Scientist: The binder covers an arginine-rich stretch, mostly loop, near the C-terminus of a putative RNA-binding Zn ribbon-like protein from Saccharothrix.

The target is: MTRPGLDLVATVRSRLGGVPCDGVTTPDTLAAWLSAQGHTVAERPDEAHVREFRALREAAYRLLGAAVDGTTPARVDVDLVNRCARQPAPAVVLSPDLAAVRERPTVAQVLGVLARDVVDLLTGPDRDRLHQCEAEVCGSYFVDTSRAGRRRWCSSATCGNRVRVAAHRSRA

The starting design, a 68-residue minibinder, is: SEEAQRELVLFYGDNLGYTEEEVKKFYENPKLMILLLEDIREHAGGSEEDQEIHEAVYARFKEKAENQ

How do they meet?

Colleague: The binder's first helix lies against target Arg152, Trp153 and Ser156, and its third against Thr145 through Arg147. The segment between them meets Ala148 and Arg150. All structures and changes in binding here are computed, with none measured.

Scientist: The first candidate has isoleucine in place of His43, in the binder's third helix. The histidine hydrogen-bonds to target Thr145, rests against Ser146 and bonds through its backbone to Arg151.

Colleague: Predicted affinity is much higher, and this becomes the working design. Ile43 gives up those bonds and packs against Arg151, perhaps because a nonpolar group suits that arginine's hydrocarbon stem. Elsewhere, binder Asp14 gains target Trp153 and Arg164, and Tyr18 gains Arg150, while some first-helix packing is lost.

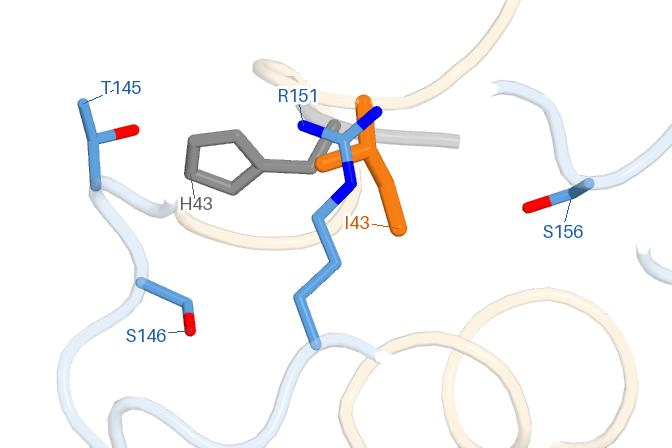
Isoleucine replaces His43 near Thr145, Ser146 and Arg151, with the old side chain gray, the new one orange and target residues blue. Each close-up shows one of several predicted models, with close polar atoms joined by dashes; the text goes by what most predictions agree on, which may be fewer bonds.

Scientist: What about isoleucine in place of Tyr12, which lies against target Ser156 from the first helix?

Colleague: The modelled interface deteriorates sharply, and no reliable binding arrangement emerges. A branched side chain may be unable to stand in for the broad ring.

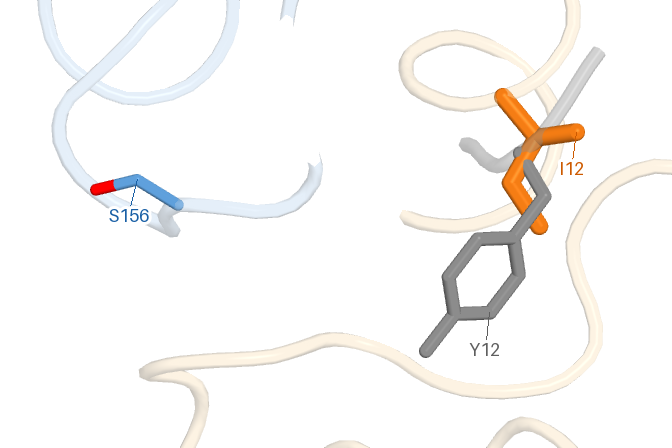
Isoleucine replaces Tyr12 beside target Ser156.

Scientist: Nearby is aspartate in place of Asn15. The asparagine hydrogen-bonds to target Ser156 and the backbone of Arg152 and Trp153, and also packs against that tryptophan.

Colleague: That is predicted to be strongly deleterious, leaving the binder's placement uncertain. Aspartate has a similar shape, but it lacks the amide's hydrogen-bond donor, which this site probably needs.

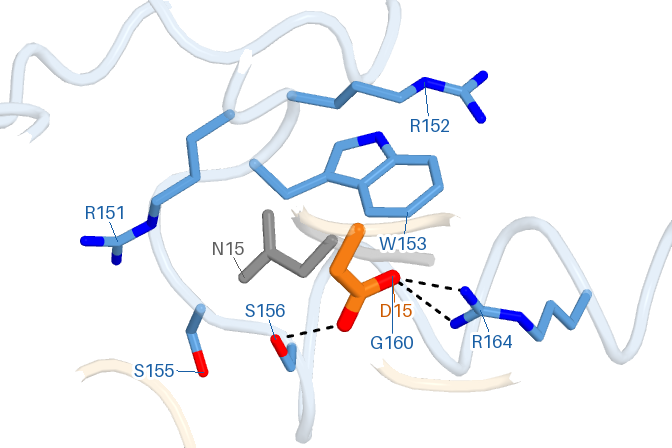
Aspartate replaces Asn15 near target Arg152, Trp153 and Ser156.

Scientist: And phenylalanine in place of Leu16? That first-helix leucine only grazes target Ser146, Arg150 and Arg151.

Colleague: Predicted affinity is far lower, with no dependable model of the complex. Light contact need not mean spare room, and the ring may fit poorly.

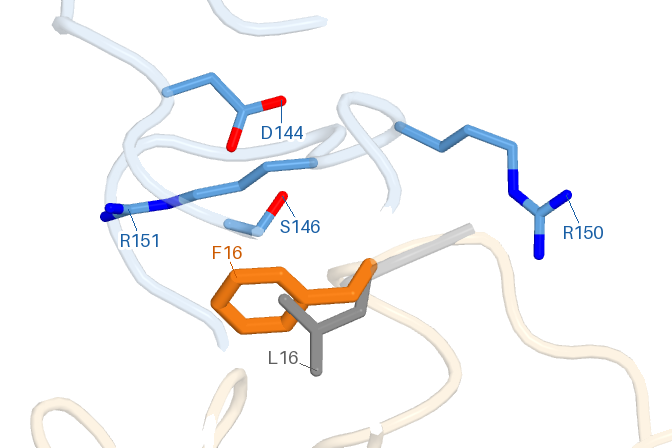
Phenylalanine replaces Leu16 near target Ser146, Arg150 and Arg151.

Scientist: Suppose we have leucine in place of Asn15, the residue bonded to target Arg152, Trp153 and Ser156.

Colleague: This is expected to reduce affinity greatly, and the binder finds no clear position. Leucine's side chain cannot hydrogen-bond. Together with aspartate, it suggests that the amide itself matters.

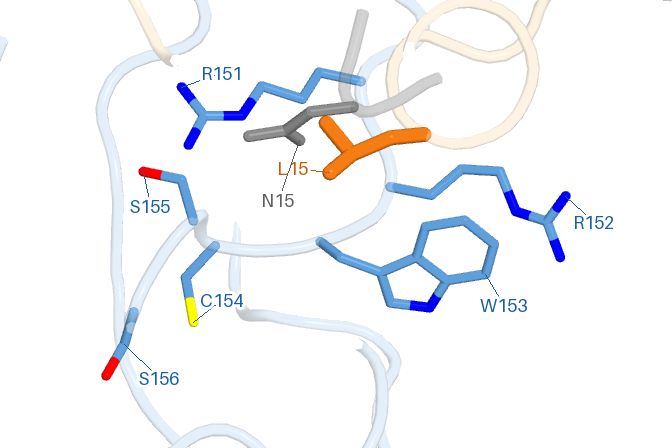
Leucine replaces Asn15 near target Arg152, Trp153 and Ser156.

Scientist: How does valine fare in place of Ile43, which packs against target Arg151?

Colleague: It is predicted to be neutral, so isoleucine stays. Valine still meets Arg151, although the binder shifts. Its Phe11 gains target Arg162 and Val163, Glu20 pairs with Arg162, and Asp14 loses Arg164. Either branched nonpolar residue seems adequate.

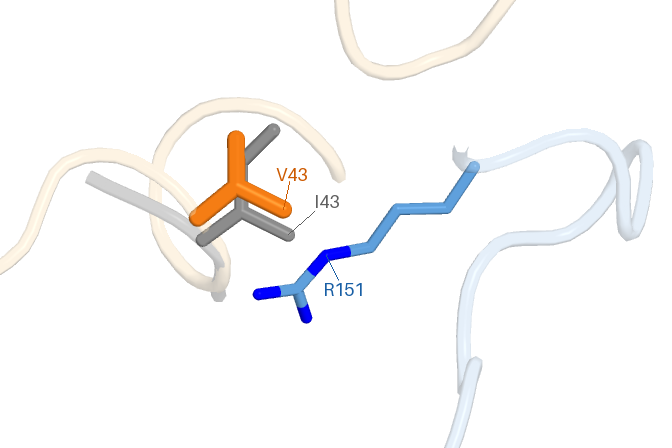
Valine replaces Ile43 beside target Arg151, with the old binder overlaid on the new pose.

Scientist: Take tyrosine in place of Leu16, with its faint contact to target Ser146, Arg150 and Arg151.

Colleague: The modelled interface deteriorates badly, and no convincing complex forms. Adding a hydroxyl apparently does nothing to make a ring acceptable here.

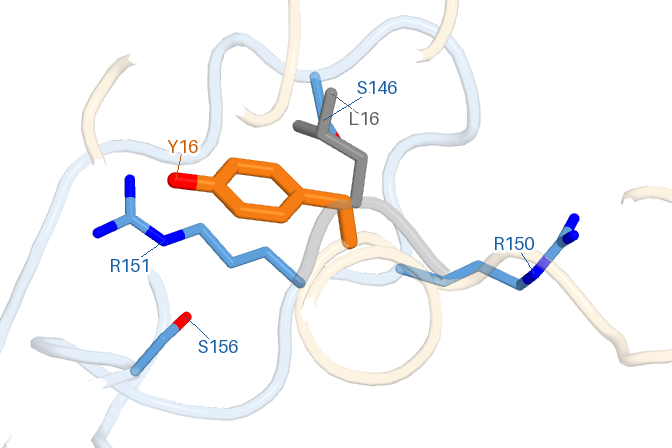
Tyrosine replaces Leu16 near target Ser146, Arg150 and Arg151.

Scientist: And methionine in place of Leu16, beside those same target residues?

Colleague: Predicted affinity is again much lower, and the placement is unresolved. Methionine is flexible and close to leucine in size, so bulk alone is an unlikely explanation. Leucine's particular shape may count.

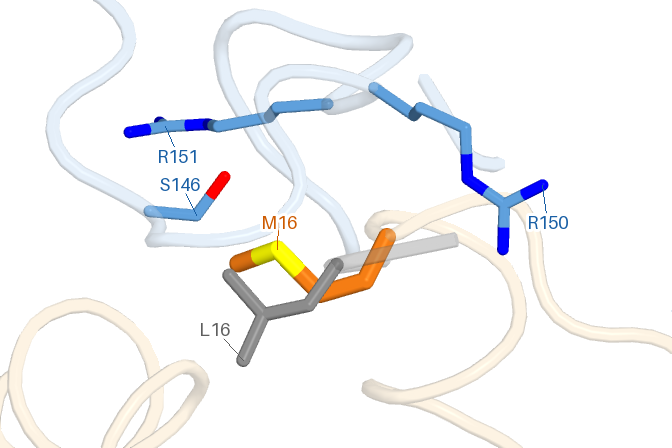
Methionine replaces Leu16 near target Ser146, Arg150 and Arg151.

Scientist: What happens with valine in place of Phe11, a first-helix residue resting on target Ser156?

Colleague: Predicted affinity is about the same, and the working design keeps phenylalanine. Valine just brushes target Ser156 and Val163, so the ring's packing seems dispensable in this design.

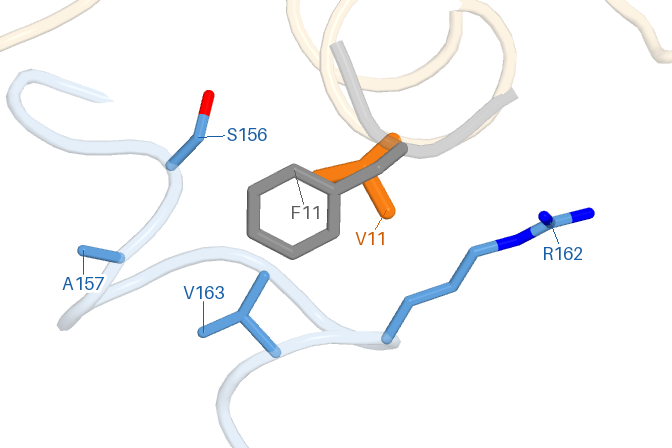
Valine replaces Phe11 near target Ser156 and Val163.

Scientist: Consider isoleucine in place of Leu16, an isomer of the residue skimming target Ser146, Arg150 and Arg151.

Colleague: The mutation is predicted to be highly deleterious. Isoleucine packs against Ser146 and Arg151, but the binder moves. Its Glu42 gains a hydrogen bond to target Thr145, while Tyr18 loses Ala148 and Glu22 loses its salt bridge to Arg150. Even relocating a branch seems to disturb the fit.

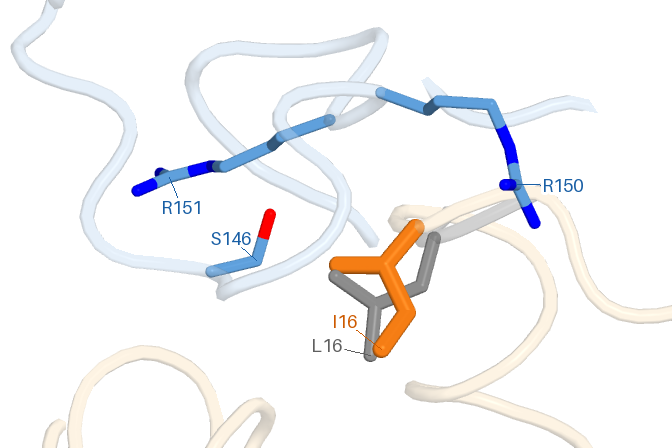
Isoleucine replaces Leu16 near target Ser146, Arg150 and Arg151, with the old binder overlaid on the new pose.

Scientist: In the third helix, what of glycine in place of Asp39? The aspartate touches target Ser146 and holds Arg147 by a salt bridge and a hydrogen bond to its backbone.

Colleague: Expect a steep reduction in affinity, with no trustworthy arrangement predicted. Glycine removes the carboxylate and may also loosen the helix, and either could be responsible.

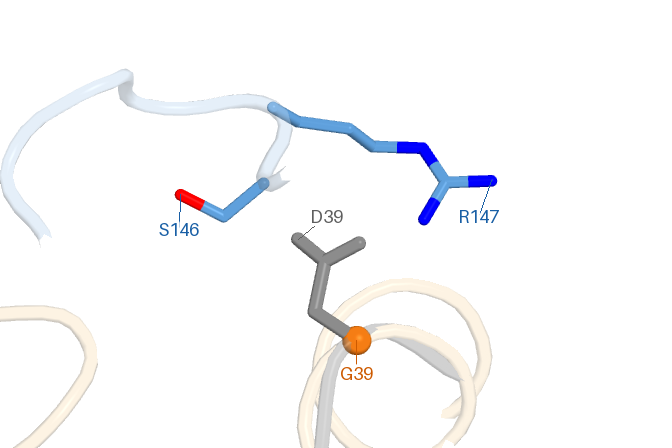
Glycine replaces Asp39 near target Ser146 and Arg147, with the variant overlaid on the earlier design's pose.

Scientist: The same helix offers glutamine in place of Arg41, which has no lasting contact with the target.

Colleague: The modelled interface improves, and this becomes the working design. Gln41 stays off the target too, but binder Glu7 now packs against target Val165, and Asp50 takes over from Asp14 in pairing with Arg164. Removing a positive charge may help beside so many arginines, though any effect appears indirect.

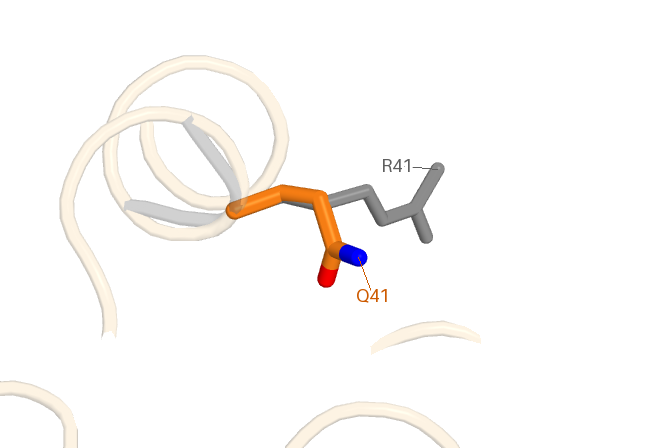
Glutamine replaces Arg41, with the old binder overlaid on the new pose and no target residue close enough to draw.

Scientist: What about glutamine in place of Gly17, the binder loop residue whose backbone hydrogen-bonds to target Arg150?

Colleague: Predicted affinity is far lower. Glutamine bonds to Arg150's backbone and packs against Arg150 and Arg152, and binder Leu16 and Asp39 gain contacts too. However, the salt bridges from binder Asp14 to Arg152 and Glu22 to Arg150 disappear. The added side chain plausibly disrupts those pairs or strains the turn.

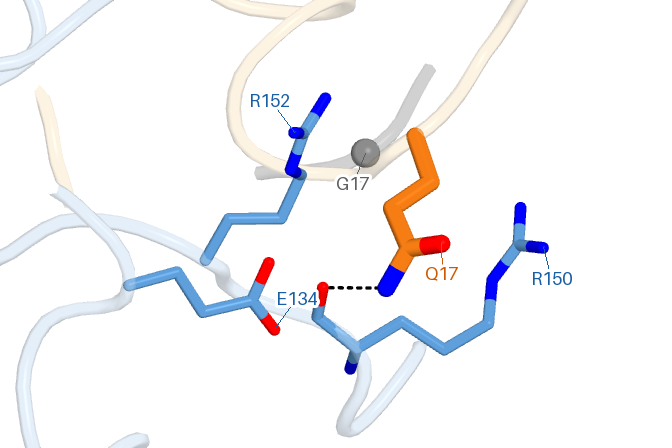
Glutamine replaces Gly17 near target Arg150 and Arg152.

Scientist: With Gln41 present, how about phenylalanine in place of Leu16, which still only grazes target Ser146, Arg150 and Arg151?

Colleague: As before, it is expected to reduce affinity severely, and no settled complex appears. The apparent preference for leucine holds in both backgrounds.

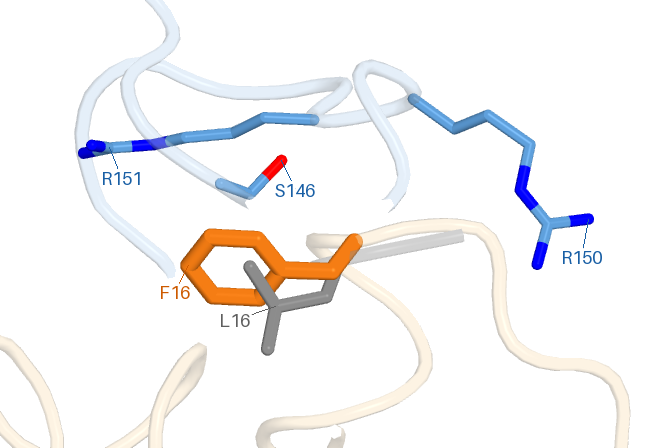
Phenylalanine replaces Leu16 in the Gln41 design, near target Ser146, Arg150 and Arg151.

Scientist: And asparagine in place of Tyr12, the ring against target Ser156?

Colleague: The modelled interface deteriorates greatly. Asparagine hydrogen-bonds to Ser156, but the binder shifts, with Glu7 leaving target Val165 and Asp50 leaving Arg164. As isoleucine also suggests, the ring may help seat the helix.

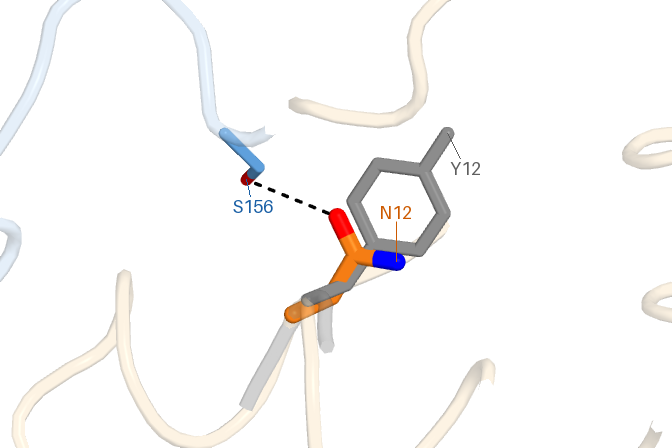
Asparagine replaces Tyr12 beside target Ser156.

Scientist: What does proline do in place of Glu7? That first-helix glutamate packs against target Arg164 and Val165, pairs with the arginine and hydrogen-bonds to the valine's backbone.

Colleague: It is predicted to be very deleterious. Proline keeps no stable target contact, and binder Asp50 loses Arg164 as well. The missing charge and a distorted helix are both plausible causes.

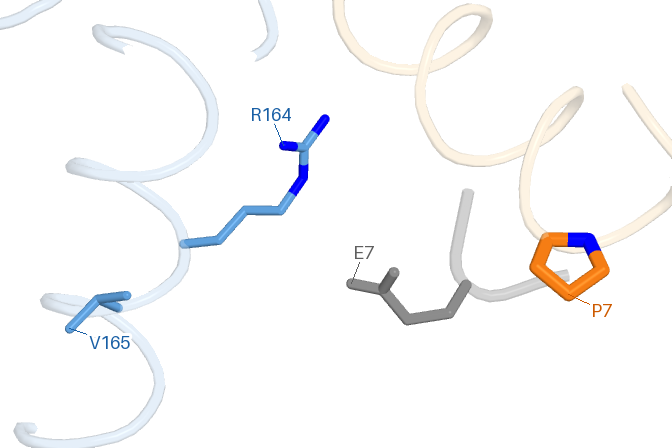
Proline replaces Glu7 near target Arg164 and Val165.

Scientist: Which design comes out best overall?

Colleague: The one carrying Ile43 and Gln41. Its interface is confidently modelled, and its predicted affinity is much higher than the starting design's.

Its sequence is: SEEAQRELVLFYGDNLGYTEEEVKKFYENPKLMILLLEDIQEIAGGSEEDQEIHEAVYARFKEKAENQ

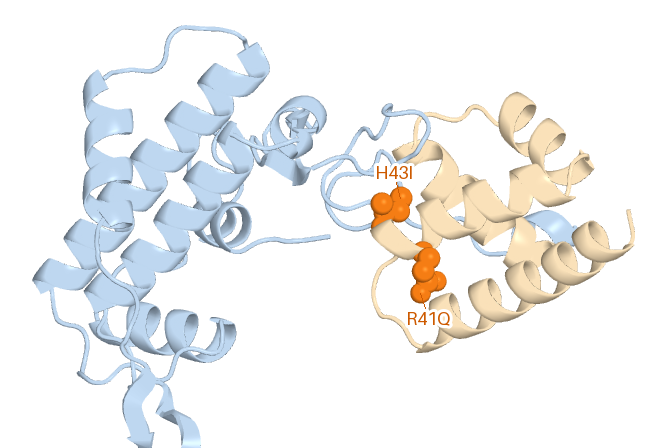
The whole final complex has the target in pale blue, the binder in pale orange and the mutated side chains as orange spheres.

Scientist: So what does this target want from a binder?

Colleague: The predictions favor acidic side chains facing its arginines. Binder Asp39 and Glu38 meet target Arg147, Glu22 meets Arg150, Asp14 meets Arg152, and Glu7 and Asp50 meet Arg164, although only Asp39 and Glu7 are probed by mutation. Charge is not welcome everywhere, since binder position 15 favors asparagine's neutral amide against target Arg152, Trp153 and Ser156.

They also favor tyrosine at binder position 12, leucine at 16, glycine at 17, a branched nonpolar residue at 43 against target Arg151, and glutamine over arginine at 41. Position 11 tolerates valine. The changes to avoid are reshaping Leu16, adding bulk at Gly17, removing Tyr12's ring or Asn15's amide, and trading the helical acids for glycine or proline.